Side-chain changes in a minibinder against a ricin B lectin domain-containing protein

A tyrosine, with its broad aromatic ring and polar tip, is the most distinctive residue of the site considered here, a stretch of strands and loops on a ricin B lectin domain-containing protein from Streptomycetaceae. All structures and binding effects described below are computed rather than measured.

Target sequence, which may be one domain of the protein: MAQLESGLYTIQSGDARIGRARHEALDLSPKAVFANTDDQEAVWLVEAYPNNHYRLYAKGAPTAVEDLQPAGPLVSLLLDQGDAPEWELIPVDGVPDTYRIKSPQGSSWTVLEPGRQSRIEVIPVLEGSTAFTFARIGR

Starting binder, a helical minibinder of 80 residues: QSRAERYADFIDGNPELRREFSPVISGFSDAELEFFYREMAEFLEDQLDIEPLEDENDISEEVLASYLRSFLREYRALRQ

Folding the sequences together gives this model.
Amino acid sequence: MAQLESGLYTIQSGDARIGRARHEALDLSPKAVFANTDDQEAVWLVEAYPNNHYRLYAKGAPTAVEDLQPAGPLVSLLLDQGDAPEWELIPVDGVPDTYRIKSPQGSSWTVLEPGRQSRIEVIPVLEGSTAFTFARIGR
Amino acid sequence: QSRAERYADFIDGNPELRREFSPVISGFSDAELEFFYREMAEFLEDQLDIEPLEDENDISEEVLASYLRSFLREYRALRQ
Repeated sequence: MAQLESGLYTIQSGDARIGRARHEALDLSPKAVFANTDDQEAVWLVEAYPNNHYRLYAKGAPTAVEDLQPAGPLVSLLLDQGDAPEWELIPVDGVPDTYRIKSPQGSSWTVLEPGRQSRIEVIPVLEGSTAFTFARIGR
Repeated sequence: QSRAERYADFIDGNPELRREFSPVISGFSDAELEFFYREMAEFLEDQLDIEPLEDENDISEEVLASYLRSFLREYRALRQ
């Protein structure tokens, strides 16, 4: 019960909606993931795994660091989707449904430019990584 | 030919998609299939901002298949 349940969610950092862009190239290249996305209806599939690990899907495609590097921009994979990692969600003490999101390599989802549409960067930060709030859709 | 029939034909024409969809839909009634394809069409339209089975679309079959798999993944999650 303390762990986030599998299902459909919105994800926000503060007031910034997180997701893929409303309009994207219609090809199989990796798709960028943004803070302050222009898709006001962005929805995430959250798939729970043991030990507070999750696969996170934007528009049904699982997320990874671009080119599978230890750090870099966050993307959704349309090809080789089995390469997507399980992200660790670390609860923010005292803030409901709010987590820091960490890669297996220790990098964290980070919003570097919170005031505008910007790509989410997955970078090595020890403290001060961005917190993300998950809200369950349609029960 | 209805939209539901066009989706069915596309999926049946792709052996990998047919294998992936069959466990989900093989026991559906006609009404359940109609609802399923309607939900699928709405998902595709929201994601693509077009009707992907229309003749004038430039969308490739590979891109369409990718989005159909994305729908199936979300559909299964809601039913589990």

The starting design has no reliably modelled position on the target. Each variant makes one change to the running best and is compared with it.

Arg73→Glu, in the binder's fourth helix, is predicted to hurt binding. The change reverses a charge, but neither design docks convincingly, so the loss cannot be traced to a contact. The starting design remains the running best.

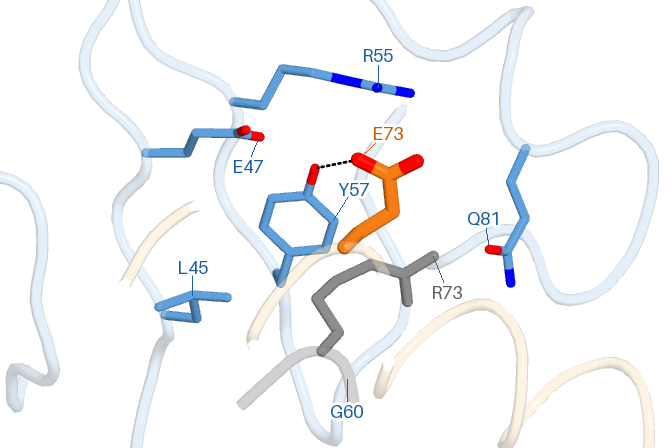
Arg73→Glu near target Leu45, Glu47, Arg55, Tyr57, Gly60 and Gln81, with the old side chain in gray, the new one in orange and target residues in blue. Throughout, dashed lines are the polar contacts of just the one model drawn; the text counts only contacts that most of the models share.

The Arg73→Tyr variant shows reduced predicted binding. A neutral aromatic ring replaces a long, flexible cation, and the placement of the binder stays uncertain. With no dependable contacts to compare, the cause is unknown. Arg73 is retained.

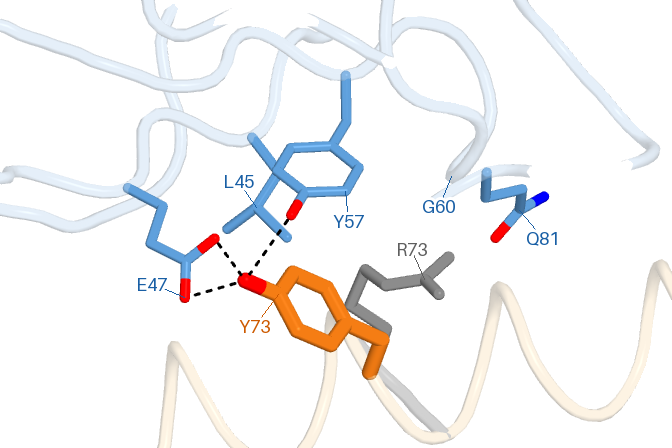
Arg73→Tyr with target Leu45, Glu47, Tyr57, Gly60 and Gln81.

The computed effect of Gln47→Glu, in the binder's third helix, is detrimental. Glutamate keeps the shape of glutamine while adding a negative charge to an already acidic segment. That may be unwelcome, although no settled complex exists to test the idea. The change is dropped.

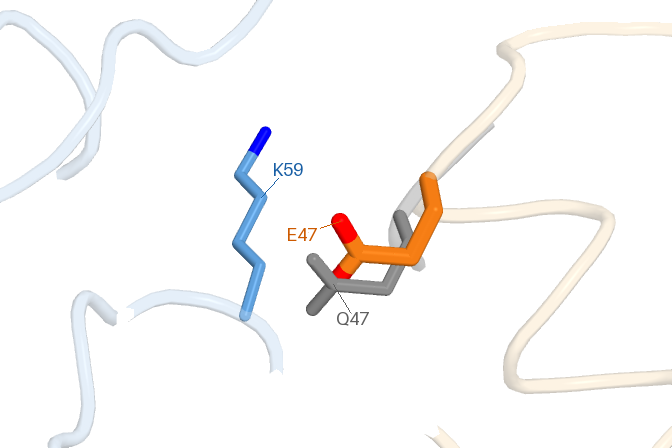
Gln47→Glu beside target Lys59.

With Gln47→Ala, predicted target engagement falls below that of the running best. Trimming the side chain to a methyl group thus fails as well, which suggests that charge is not the only consideration here. The binding mode is still unresolved, and Gln47 stays.

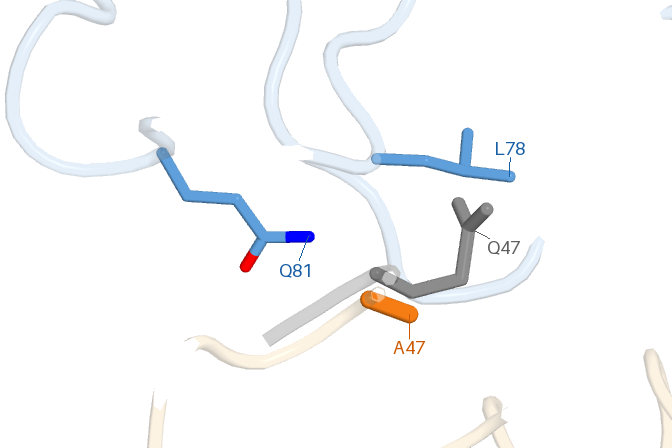
Gln47→Ala with target Leu78 and Gln81, the old binder superposed on the new pose.

The binder bearing Tyr67→Asp is expected to stick to the target less well than the running best. The fourth helix loses a large ring and gains a short acid that generally favors helices poorly. Either could matter, but neither model gives trustworthy contacts. The change is not kept.

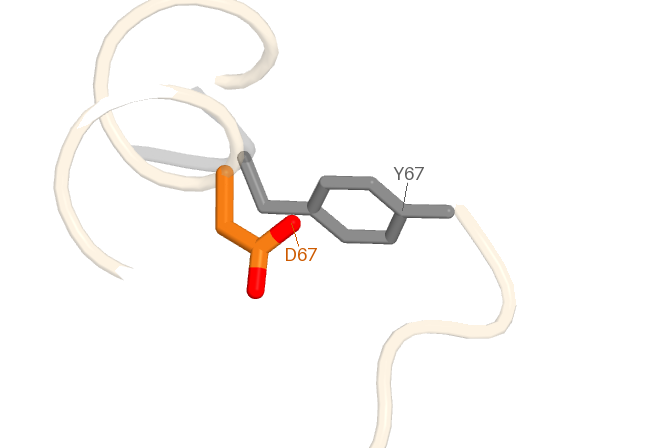
Tyr67→Asp, the old binder superposed on the new pose, with no target residue close enough to draw.

The modelled grip of the Val63→Ala variant loosens. Alanine suits the fourth helix well but offers less nonpolar surface than valine. Lost packing is a possible reason, though it cannot be seen while the docking remains ambiguous. Val63 is retained.

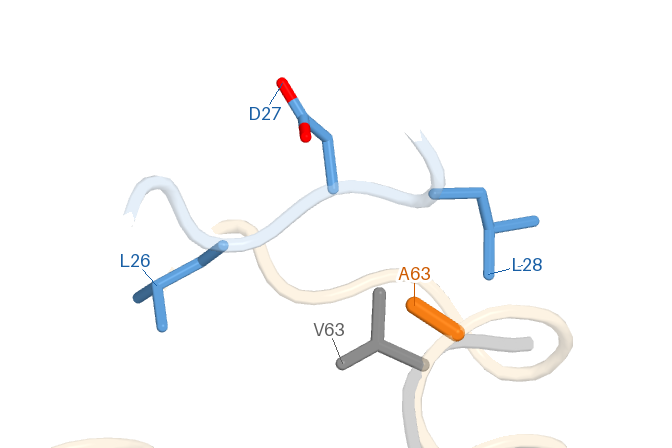
Val63→Ala with target Leu26, Asp27 and Leu28.

Glu62→Arg appears in the prediction to weaken binding. This charge reversal near the start of the fourth helix again yields no well-defined complex, leaving the result unexplained. The starting design is still the running best.

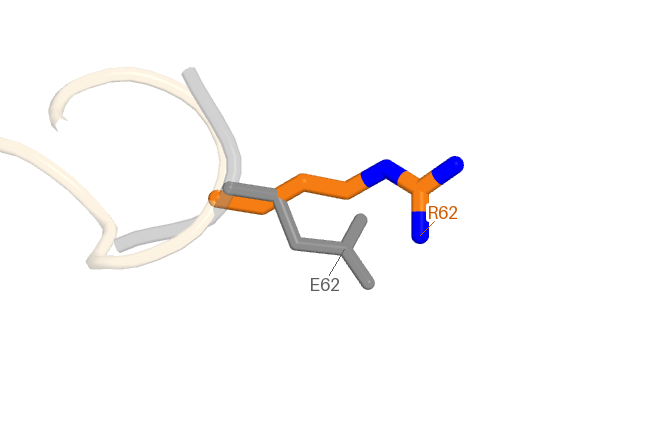
Glu62→Arg, the old binder superposed on the new pose, with no target residue within drawing range.

The Ala77→Ile variant shows greatly improved predicted binding. The binder now takes up a well-defined position, with Ile77, near the end of the fourth helix, resting against target Leu45, Glu47 and Tyr57. These strand residues offer an aliphatic side chain, the carbon stem of a glutamate and an aromatic ring. A branched hydrophobe can plausibly cover this patch where the methyl group of alanine falls short, and so anchor the helix. The variant becomes the running best.

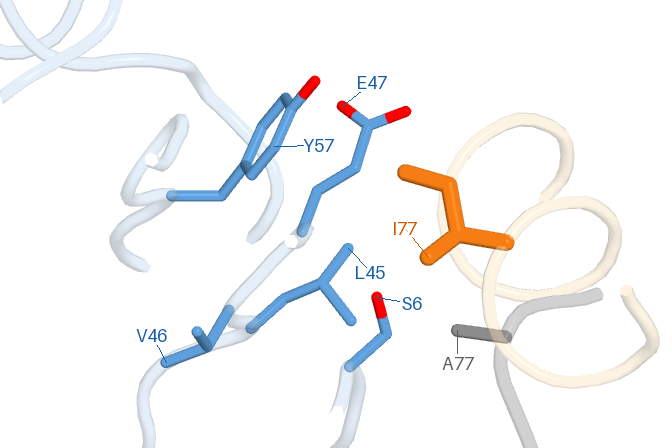
Ala77→Ile with target Ser6, Leu45, Val46, Glu47 and Tyr57.

The predicted effect of Gln80→Asn is neutral. Neither amide makes a lasting contact with the target from this position at the binder's C-terminus, so shortening the side chain has little to alter. Gln80 stays.

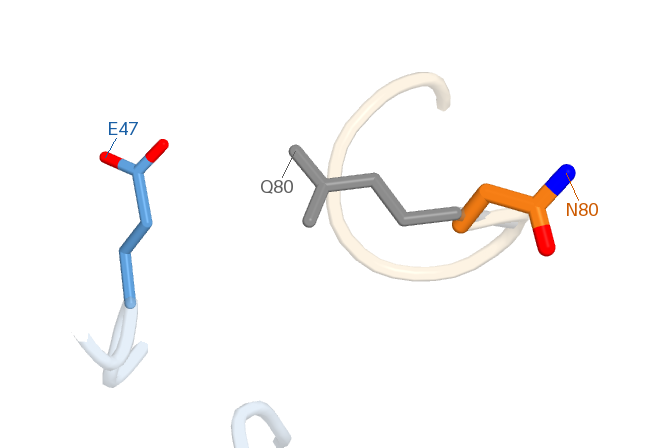
Gln80→Asn with target Glu47.

For Ser70→Asp, computed engagement is sharply reduced relative to the running best. Binder Ser70, in the fourth helix, lies against target Gly60 and hydrogen-bonds to its backbone, whereas the aspartate variant loses its defined placement altogether. Because glycine has no side chain, a helix can approach it closely, and a small hydroxyl suits that gap. A larger, charged group that cannot ordinarily donate a hydrogen bond probably does not. The change is rejected.

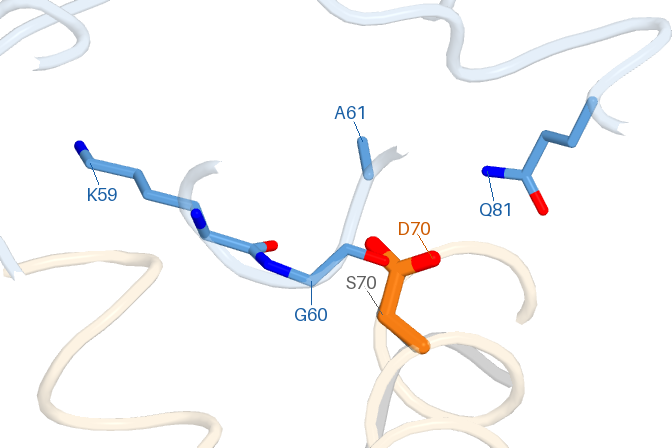
Ser70→Asp with target Lys59, Gly60, Ala61 and Gln81, the variant superposed on the earlier design's pose.

The binder bearing Glu62→Tyr is predicted to hold the target less well than the running best. Glu62 packs against target Leu28, presumably through its methylene groups, while the tyrosine only grazes it. Elsewhere, binder Tyr67 gains a hydrogen bond to target Arg20, but Ile77 loses contact with target Tyr57. The ring may shift the helix at the expense of its anchor. With arginine also unfavorable earlier, a larger side chain seems to offer nothing here, and Glu62 is kept.

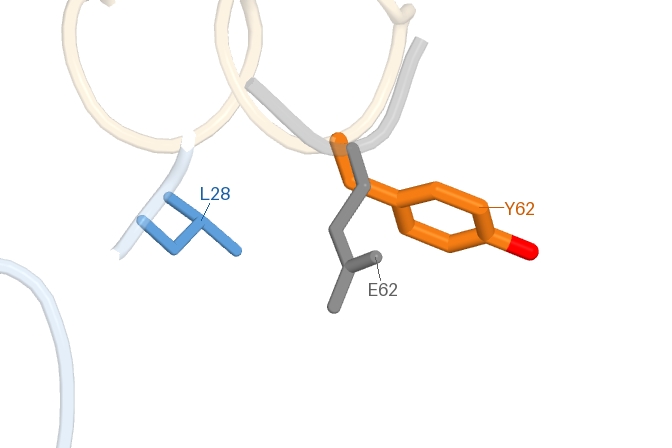
Glu62→Tyr beside target Leu28.

The predicted grip of the Ile77→Pro variant loosens drastically. The packing against target Leu45, Glu47 and Tyr57 goes, and with it any reliable docking. Proline has less reach than isoleucine and lacks the backbone NH that a helix needs, so it probably both uncovers the patch and distorts the helix end. Ile77 remains.

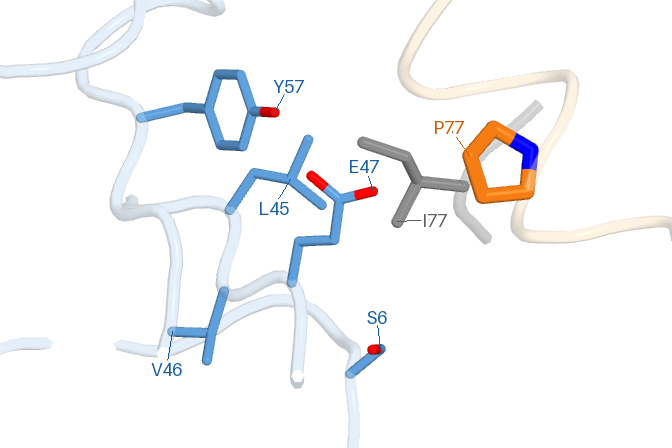
Ile77→Pro with target Ser6, Leu45, Val46, Glu47 and Tyr57, the variant superposed on the earlier design's pose.

Val63→Gly is computed to hurt binding severely. In the running best, binder Val63 nestles against the target loop of Leu26, Asp27 and Leu28; with glycine, the binder no longer settles on the target. Glycine can destabilize a helix, but helix-friendly alanine was also unfavorable in the starting design, so the nonpolar bulk of valine is likely to matter in itself. The change is discarded.

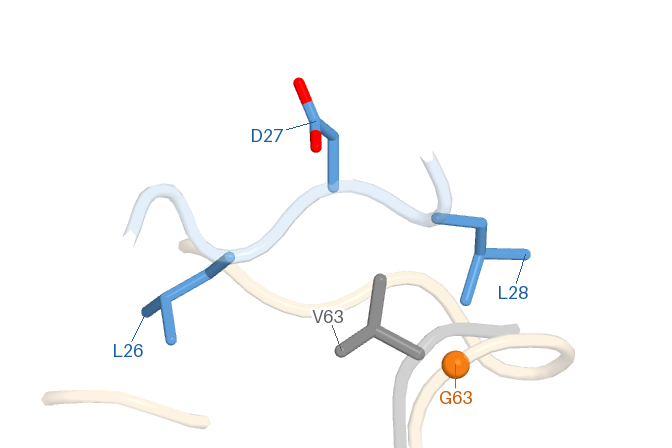
Val63→Gly with target Leu26, Asp27 and Leu28.

The Glu74→Gln variant shows improved binding in the model. Binder Glu74 touches target Leu45, and Gln74 keeps that contact while also reaching target Leu8. The two side chains are nearly the same size, so the likely advantage is that a neutral amide is easier than a carboxylate to shield from water beside two leucines. This variant, which also carries Ile77, becomes the running best.

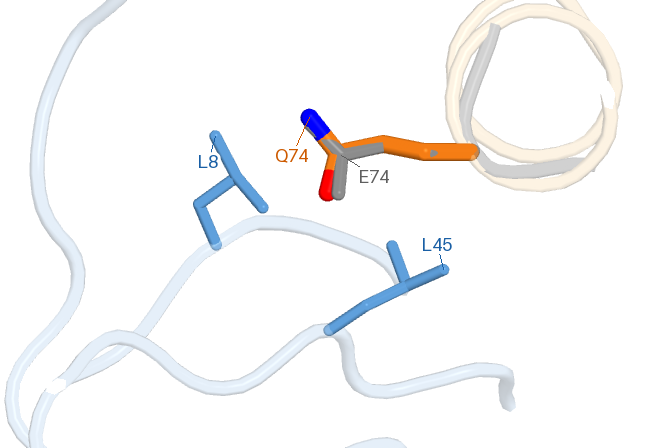
Glu74→Gln with target Leu8 and Leu45.

The effect of Arg73→Gln on predicted binding is negligible. Like arginine, glutamine packs against target Tyr57 and hydrogen-bonds to both the Gly60 backbone and Gln81, although binder Gln74 loses its contact with target Leu8. Positive charge therefore seems dispensable. A flexible side chain with a hydrogen-bond donor may be what counts, which would fit the earlier losses with glutamate and the rigid tyrosine, though those came before the binder had a defined position. Arg73 stays.

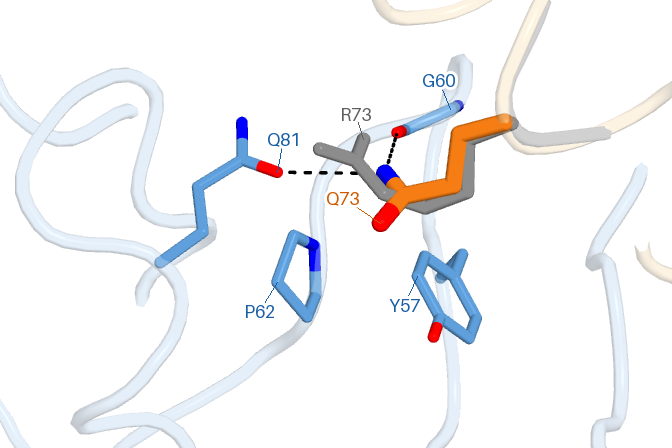
Arg73→Gln with target Tyr57, Gly60, Pro62 and Gln81.

With Gln47→Asn, modelled engagement improves on the running best. Binder Gln47 only skims target Val43, Lys59 and Gly60, whereas the shorter Asn47 packs against Lys59. The surrounding interface also adjusts: binder Leu53 meets target Leu26, Tyr67 hydrogen-bonds to target Arg20, and Ser70 regains its hydrogen bond to the Gly60 backbone. In exchange, binder Leu48 leaves target Lys59 and Asp49 loses a salt bridge with target Arg22.

A compact, neutral amide may let the binder seat better, in keeping with the earlier setbacks for the longer, charged glutamate and the very small alanine. No single new contact can be given the credit. The change is carried forward into a new running best.

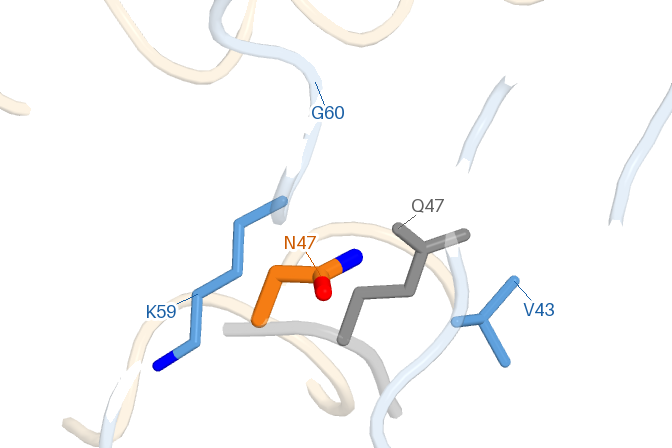
Gln47→Asn with target Val43, Lys59 and Gly60.

The binder bearing Pro15→Glu is expected to stick about as well as the running best. Position 15, in the second helix, has no persistent contact with the target as either residue, which probably explains why so different a side chain is tolerated. Pro15 is retained.

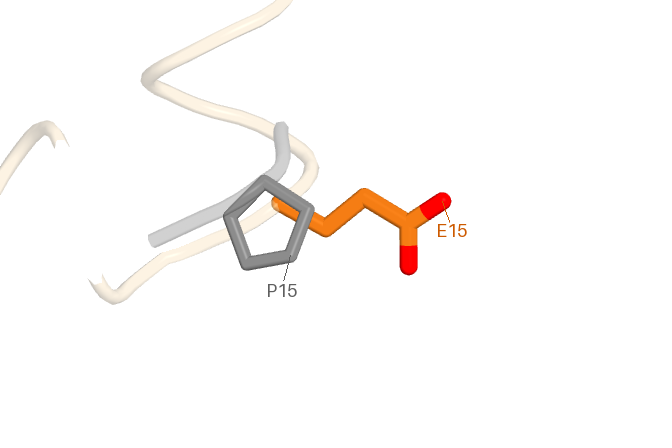
Pro15→Glu, with no target residue near enough to be shown.

The computed grip of the Ser66→Tyr variant loosens. Binder Ser66 scarcely reaches target Leu28 and Leu78, while the tyrosine packs against both and hydrogen-bonds to target Gln81. One helical turn away, however, binder Ser70 loses its hydrogen bond to the Gly60 backbone. The ring may prop the helix away from the target, costing more than its own contacts return. The change is not adopted.

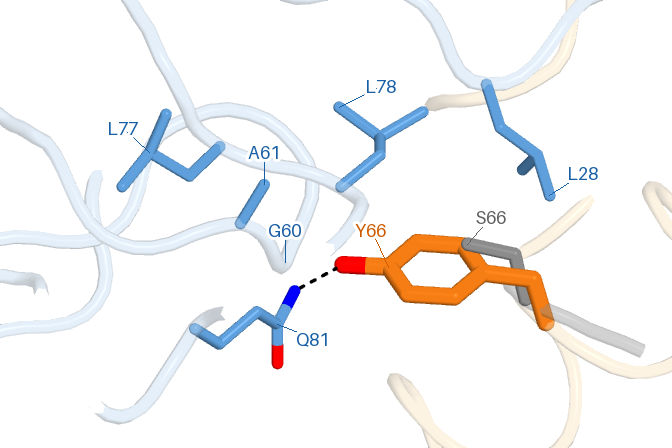
Ser66→Tyr with target Leu28, Gly60, Ala61, Leu77, Leu78 and Gln81.

The best design overall carries Gln47→Asn/Glu74→Gln/Ala77→Ile. Its predicted binding is far better than that of the starting design, and its interface is modelled with confidence.

Final binder sequence: QSRAERYADFIDGNPELRREFSPVISGFSDAELEFFYREMAEFLEDNLDIEPLEDENDISEEVLASYLRSFLRQYRILRQ

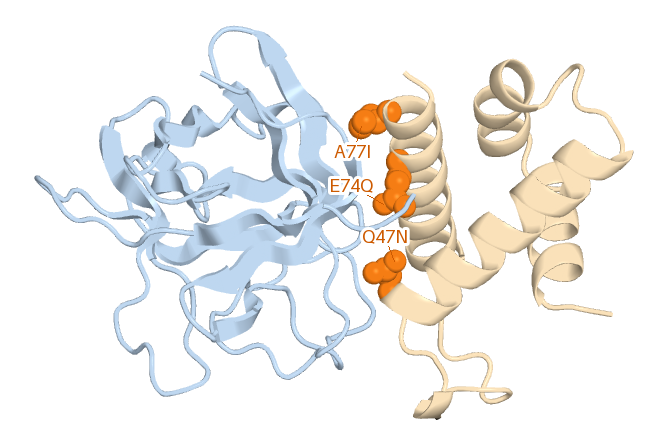
The final complex, with the target in pale blue, the binder in pale orange and the side chains that differ from the start as orange spheres.

The predictions favor a binder that lays one face of its fourth helix along this target. The clearest preference is for a branched hydrophobe at binder position 77, covering target Leu45, Glu47 and Tyr57. Next to it, neutral Gln74 is preferred to glutamate against target Leu8 and Leu45, and binder Leu78, which was not varied, covers target Gly7, Leu8 and Leu45. In the middle of the helix, the models favor a small hydroxyl at position 70, close to the target's Gly60 backbone, and a flexible donor, arginine or glutamine, at position 73 to engage Tyr57, Gly60 and Gln81. Further back, binder Tyr67 hydrogen-bonds to target Arg20, Val63 supplies nonpolar bulk against target Asp27, and Glu62 leans on target Leu28.

Outside this helix, a short amide is favored at binder position 47, beside target Lys59. The following loop adds Asp49, hydrogen-bonded to target His23, and Leu53, against target Leu26. Binder Asp46 lies near the like-charged target Glu41, a possible liability that remains untested, while positions 15 and 80 are indifferent to the changes tried.

The predictions disfavor alanine or proline at binder position 77, shrinking Val63, and acidic residues at 47, 67, 70, 73 and 74, although the evidence at 47, 67 and 73 comes from designs with uncertain docking. They also disfavor tyrosine at 62 and 66, where new contacts come with the loss of existing ones at Ile77 or Ser70.